Antibody variants against a bacterial UPF0033 domain protein

An arginine sits in a short loop between two strands of our target, a bacterial UPF0033 domain-containing protein. That loop and its neighboring strands form much of the site where we follow an antibody Fv through a series of mutations. Structures and outcomes alike come from a prediction model, not from measurement, and real binding may differ.

Here is the target: MTQGPKVVNPDKHIDCIGLFCPMPIVKTREAMREMVLGQVLEMLSDDPGSDPDMRVWAERSGNELLEVSRARAIYRFLVRKTR

And here is the starting antibody: VH: EVQLVESGGGLVQPGGSLRLSCAASGFDFSTSFMNWVRQAPGKGLEWVGEILDRFNSYTTHYAESVKGRFTISRDDSKNSLYLQMNSLKTEDTAVYYCAREVVIYLTPDGYTEQKAPWGQGTTVTVSS VL: DIVMTQTPLSLSVTPGQPASISCKSSQSLLGYDGINYLNWVLQKPGQSPQRLIYEASNRASGVPDRFSGSGSGTDFTLKISRVEAEDVGVYYCMQDLRETTFGQGTKLEIK

This is the structural model for those sequences.
Amino acid sequence: MTQGPKVVNPDKHIDCIGLFCPMPIVKTREAMREMVLGQVLEMLSDDPGSDPDMRVWAERSGNELLEVSRARAIYRFLVRKTR
Amino acid sequence: EVQLVESGGGLVQPGGSLRLSCAASGFDFSTSFMNWVRQAPGKGLEWVGEILDRFNSYTTHYAESVKGRFTISRDDSKNSLYLQMNSLKTEDTAVYYCAREVVIYLTPDGYTEQKAPWGQGTTVTVSS
Amino acid sequence: DIVMTQTPLSLSVTPGQPASISCKSSQSLLGYDGINYLNWVLQKPGQSPQRLIYEASNRASGVPDRFSGSGSGTDFTLKISRVEAEDVGVYYCMQDLRETTFGQGTKLEIK
């Protein structure tokens, strides 16, 4: 019934597990082109370089990085399209 | 208040079936990896199996000792984890725990550990 | 499966003295992210397991600083600088780099 705090339902999900730099960022950019302002992208990656890369990409592109989390070396990124 | 509460344990005969439930509250269950762990009387902890979240296709993995007999499932709308145990054997006698996998949130200033609770356990006894 | 081997399997310690528990894994627990996915868990008598250490050396919230973890790759150590009566129980190492596996446990008792 009651969800934990900070539940965000993504509008689009991309699976980048098994991919390494720069492919998770490339896939993120491609997915974002298909999205509408305000929508949220979820990206999964097991490449630890994705953490700094997604932070830099979000800052430079003007899109909002809502969450970065890790469980069992799987990184999860939530990004809101704002540009 | 992060909680996991197991239920459904009991006495069952060899060859029987039993379904365990685990009710979760106080955390984001839908994006959590969940585990079943058991402990036979006087023995150590033994991993039984796992189920990943929806975004990892609810992938399941099982210990060899239970593969083909046990099935893990979840219902994210009810914040519930299940263990269906079929073809039970006396060696399946144990306390069964559900457990949440550790999640680390990575902020610009560092990271924050999410609590990874264990339930209090439910007892399954397989005996003639 | 990644096999986890603990030594010793049993410890009897005079209160106030240090204790040390070793855990060895059959494969490296060092992820590509530079993190060792090794945990230490304590099960006190009559209680559910509780996490003490995650990522080899980080204390979980609320764990006293007399507990410390160290090691990397395949060799890990849990140390208790001064054992107290409340520290009795069974200590397990466990890995979560992949599907969880546990060591055999180390029973700590007060002498």

Numbering runs sequentially along each chain. Antibody residues carry the label VH or VL, and unlabeled residues belong to the target. Each trial is compared with the best design so far, the baseline.

We begin in CDR-H1 with VH F33->W. The phenylalanine rests against A71 and I74, which flank that loop arginine, R72. In silico, the variant outperforms the start and becomes the baseline. Tryptophan keeps the same partners, while VL Y37 gains a hydrogen bond to R70. The larger ring probably covers this nonpolar patch more fully.

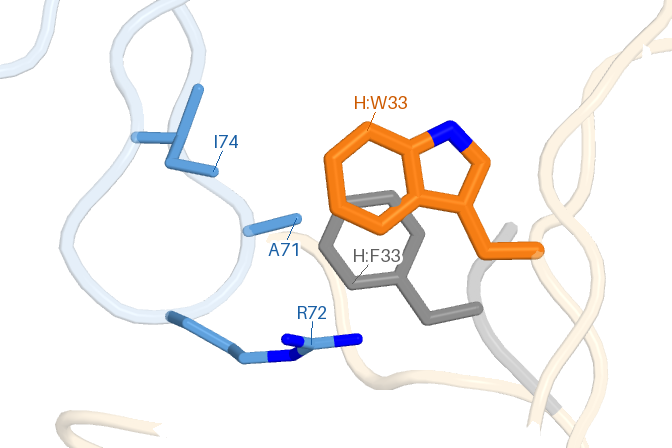
VH F33->W beside A71, R72 and I74, with the old side chain in gray, the new one in orange and target residues in blue. In every panel, a dashed line is a polar contact in that particular model; the description keeps to bonds found in a majority of the models.

Next is VL D33->V in CDR-L1, where aspartate lies against P48 and hydrogen-bonds to Y75. It underperforms by a wide margin, so aspartate stays. Valine still meets P48 but loses Y75, and the hydrogen bonds from VL Y37 to R70 and from the VH L106 backbone to R55 also go. This spot seems to prefer a polar side chain.

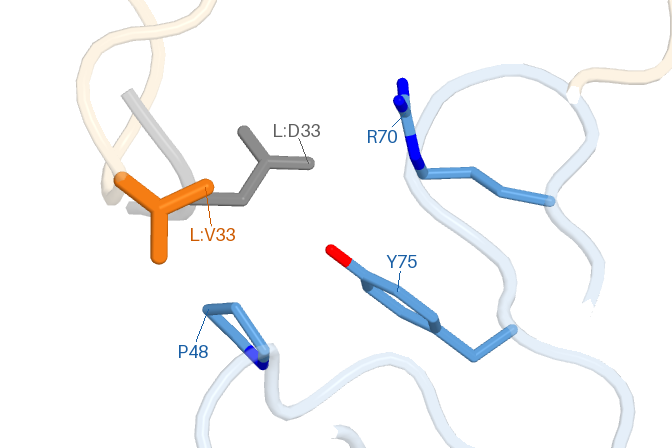
VL D33->V with target residues P48, R70 and Y75.

In CDR-H2 we try VH F55->A. The phenylalanine touches P10 and E42, and its backbone hydrogen-bonds to H13. Alanine outperforms the baseline, and we carry it forward. It settles against L44, and the VL D96 backbone gains a hydrogen bond to R72, although VL D33 loses its bond to Y75. Perhaps a small residue lets the loop sit more comfortably.

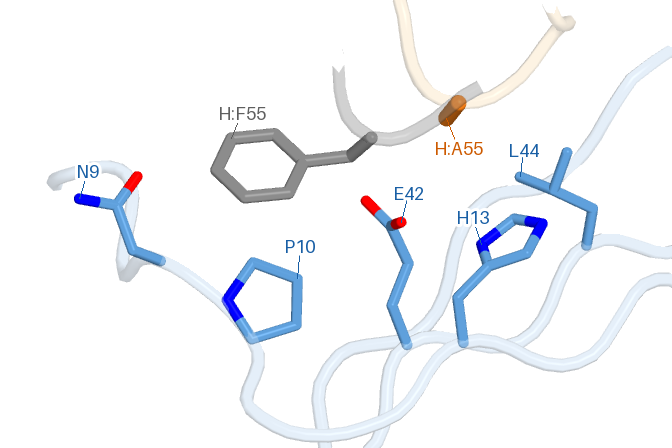
VH F55->A among target residues P10, H13, E42 and L44.

VL E55->I replaces a CDR-L2 glutamate that forms a salt bridge with R70. This variant underperforms heavily and is dropped. Isoleucine only grazes the arginine, which now pairs with VL D33. That substitute bridge apparently cannot make up for putting a hydrocarbon where a complementary charge was.

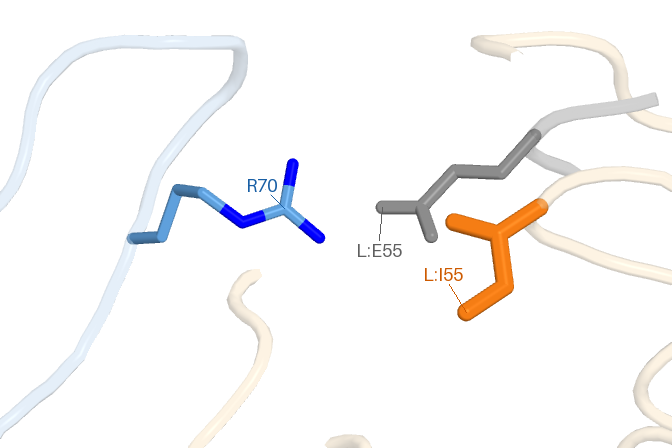
VL E55->I next to the target's R70.

Now to CDR-H3 and VH Y105->R, where tyrosine lies along P5, E67 and S69. The computed result is a tie, and the baseline stands. Arginine keeps E67 and S69 and adds a salt bridge to E67, while the VH L106 backbone loses its bond to R55. The changes may offset each other, or the new charge pair may simply be worth little.

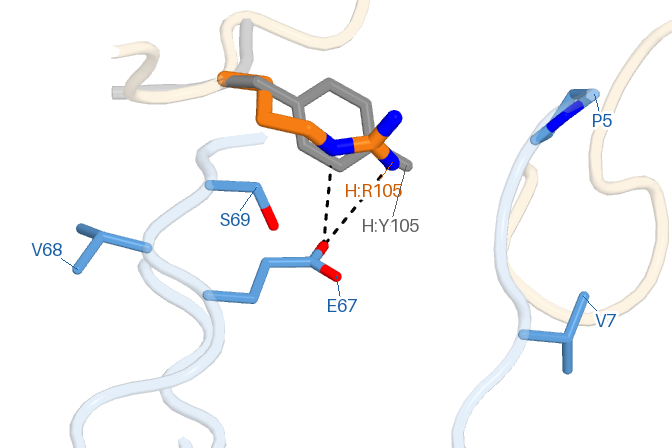
VH Y105->R with target residues P5, E67 and S69.

We return to CDR-H1 for VH W33->D. In the baseline, tryptophan covers A71, R72 and I74. Aspartate underperforms severely, so we keep the ring. The acid finds no lasting contact, even with R72 nearby. Taken with the phenylalanine comparison, this suggests that the position depends on a broad packing surface.

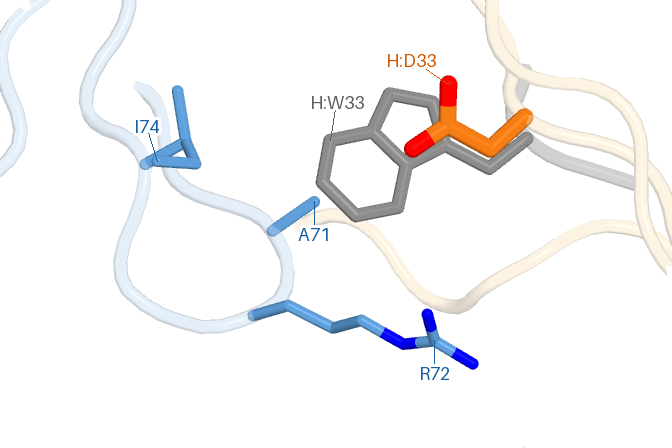
VH W33->D beside the target's A71, R72 and I74.

VH Y105->V again replaces the tyrosine that meets P5, E67 and S69. It comes out about level, and tyrosine remains. Valine merely brushes V68 and S69, so the ring's contacts probably contribute little.

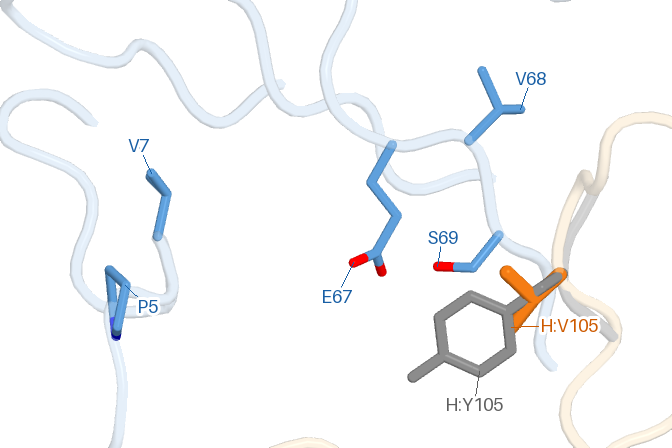
VH Y105->V near target residues P5, E67, V68 and S69.

VL Y32->T changes a CDR-L1 tyrosine that touched P48 at the start but has no stable partner in the baseline. The two designs perform much alike, and we leave the tyrosine in place. Threonine only skims P48, and although VL Y37 regains its bond to R70, the position looks peripheral.

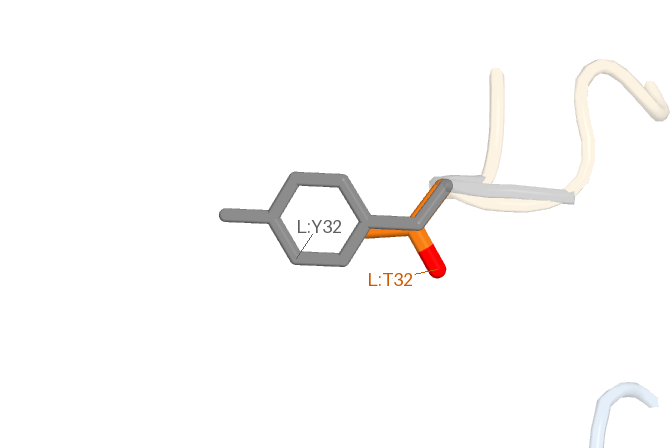
VL Y32->T, with no target residue close enough to be drawn.

Back in CDR-H2, VH A55->L replaces the alanine resting on L44. Leucine greatly underperforms in silico and is set aside. Yet it reaches H13 and E42 as well as L44, while the VL D96 backbone bond to R72 disappears. That bond was also absent with phenylalanine, so bulk here may shift how the antibody sits. Touching more of the target need not mean fitting it better.

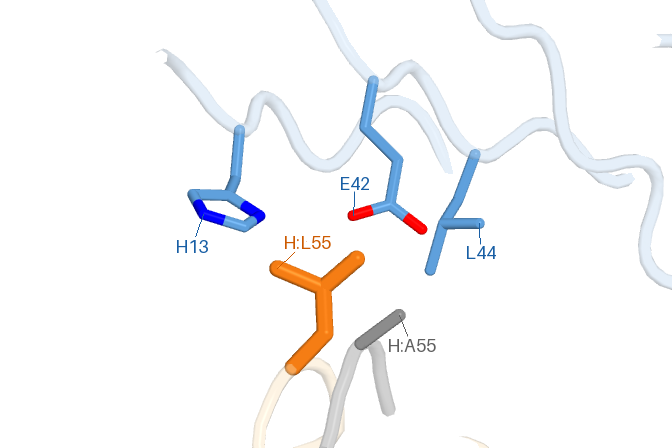
VH A55->L with target residues H13, E42 and L44.

VH E101->R reverses the charge of a CDR-H3 glutamate that lies against R72 and forms a salt bridge with it. The variant underperforms by a long way, and glutamate stays. The new arginine still contacts R72, but now positive faces positive. Repulsion in place of attraction is the likely cause.

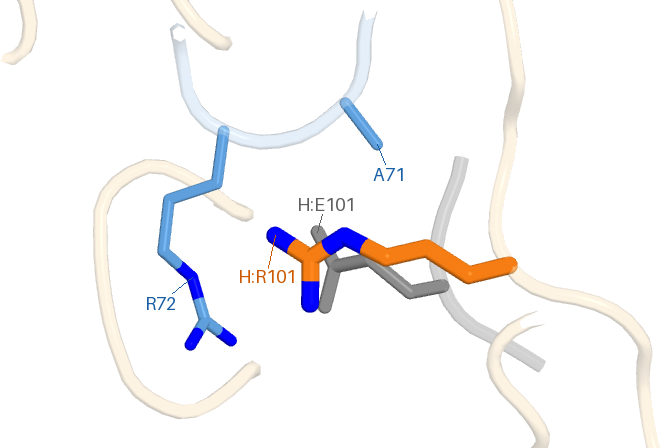
VH E101->R beside the target's A71 and R72.

Farther along CDR-H3 comes VH Y111->Q, at a tyrosine with no persistent target contact. Glutamine outperforms it and gives us a new baseline. It hardly reaches R70 itself, but VH I104 now packs against that arginine, and VH L106 exchanges contact with S69 for Y75. The benefit may be indirect, through the way the loop settles.

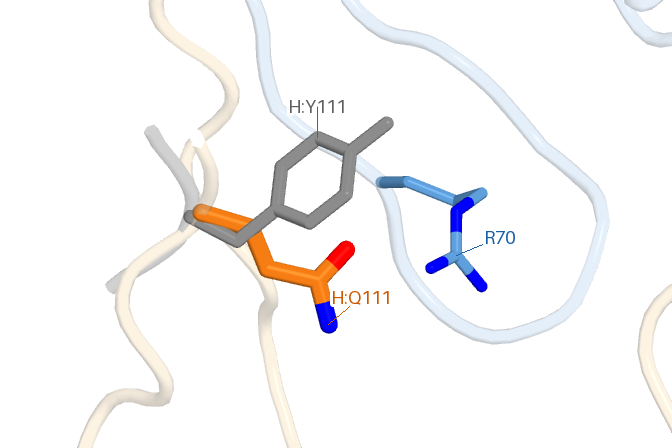
VH Y111->Q near the target's R70.

The next trial combines VH V102->L / VL D33->N / VL A60->F. The CDR-H3 valine grazes R70 and A71, the CDR-L1 aspartate rests on P48, and the CDR-L2 alanine has no regular target partner. Together the mutations outperform the baseline, and all three go forward. Leucine remains a marginal contact, phenylalanine finds no steady partner, and asparagine keeps P48 while restoring the hydrogen bond to Y75. Some packing is lost elsewhere, including VH A55 against L44. The restored bond could help, but we cannot credit any single mutation.

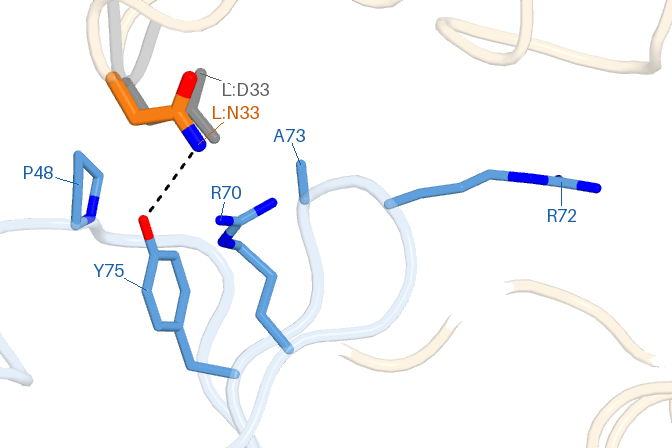
VL D33->N with target residues P48, R70 and Y75.

With VH I104->Q, we change a CDR-H3 residue that leans on R70 and pairs with it backbone to backbone. Glutamine underperforms, so isoleucine is retained. Both interactions survive, and VH A55 even regains L44, so the contacts do not explain this result.

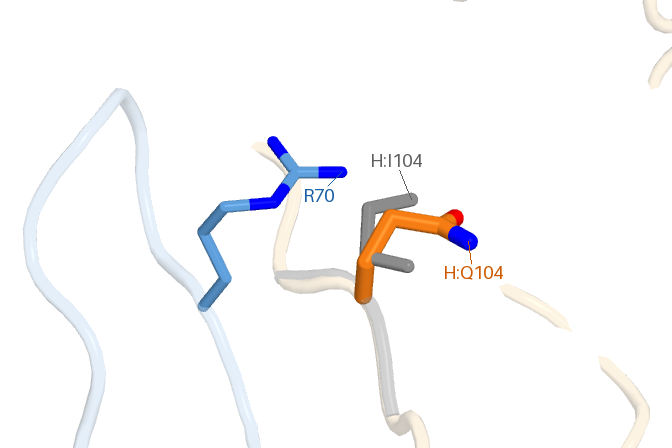
VH I104->Q alongside the target's R70.

In the same loop, VH T107->Q replaces a threonine that scarcely reaches R55 on a target helix. Performance is essentially unchanged, and the baseline holds. Glutamine makes an equally faint contact, suggesting that extra length gains nothing here.

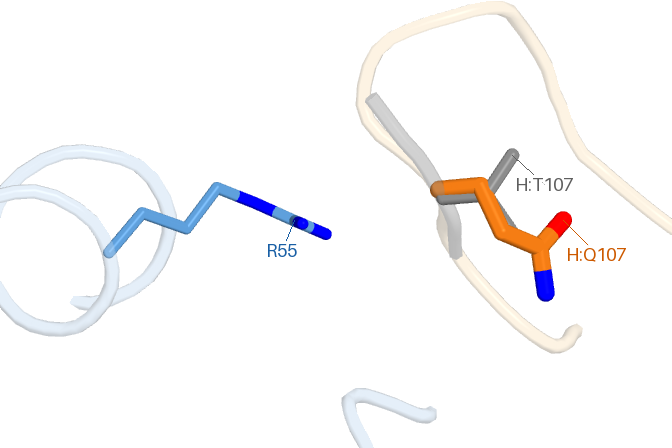
VH T107->Q near the target's R55.

VL Y32->S revisits the CDR-L1 tyrosine, which in the current baseline again lies against P48. Serine roughly matches it and is not adopted. The contact fades to a light touch at no evident cost, so, as with threonine, the ring appears dispensable.

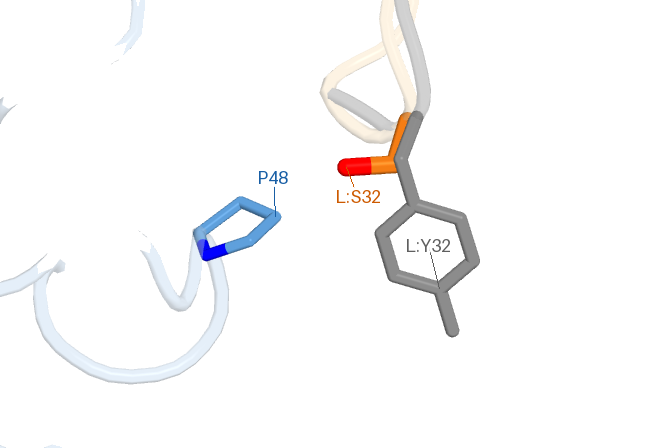
VL Y32->S beside the target's P48.

The best design overall therefore carries VH F33->W / VH F55->A / VH V102->L / VH Y111->Q / VL D33->N / VL A60->F. It far outperforms the start in silico, and its interface is predicted with confidence.

Here is its sequence: VH: EVQLVESGGGLVQPGGSLRLSCAASGFDFSTSWMNWVRQAPGKGLEWVGEILDRANSYTTHYAESVKGRFTISRDDSKNSLYLQMNSLKTEDTAVYYCARELVIYLTPDGQTEQKAPWGQGTTVTVSS VL: DIVMTQTPLSLSVTPGQPASISCKSSQSLLGYNGINYLNWVLQKPGQSPQRLIYEASNRFSGVPDRFSGSGSGTDFTLKISRVEAEDVGVYYCMQDLRETTFGQGTKLEIK

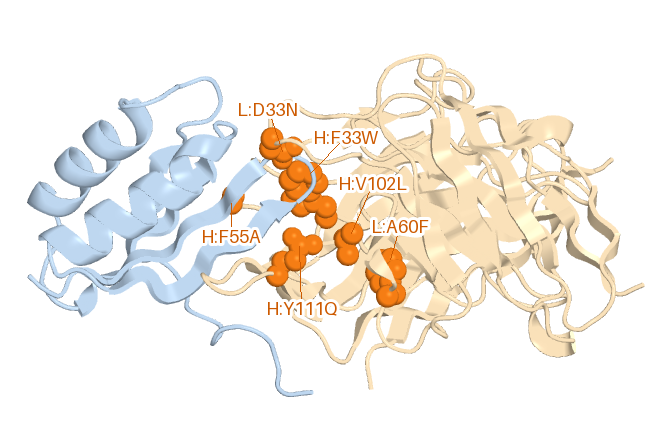
The whole final complex, with the target in pale blue, the antibody in pale orange and side chains that differ from the start as orange spheres.

So what does this target want from a binder? The predictions favor acids facing its arginines: VL E55 at R70, and VH E101 at R72, joined there by the untested VH E50. They favor a broad aromatic at VH 33 over A71, R72 and I74, a small residue at VH 55, and a polar one at VL 33 beside P48 and Y75. In CDR-H3, VH I104 and VH L106 pair with the target's backbone at R70 and V68, with isoleucine preferred to glutamine at VH 104. Nearby, glutamine is preferred to tyrosine at VH 111.

VH 105, VH 107 and VL 32 tolerate the replacements tried. What the predictions tell us to avoid is removing or reversing the charges that meet the arginines, trading the VH 33 ring for a small acid, making VL 33 nonpolar, and adding bulk at VH 55.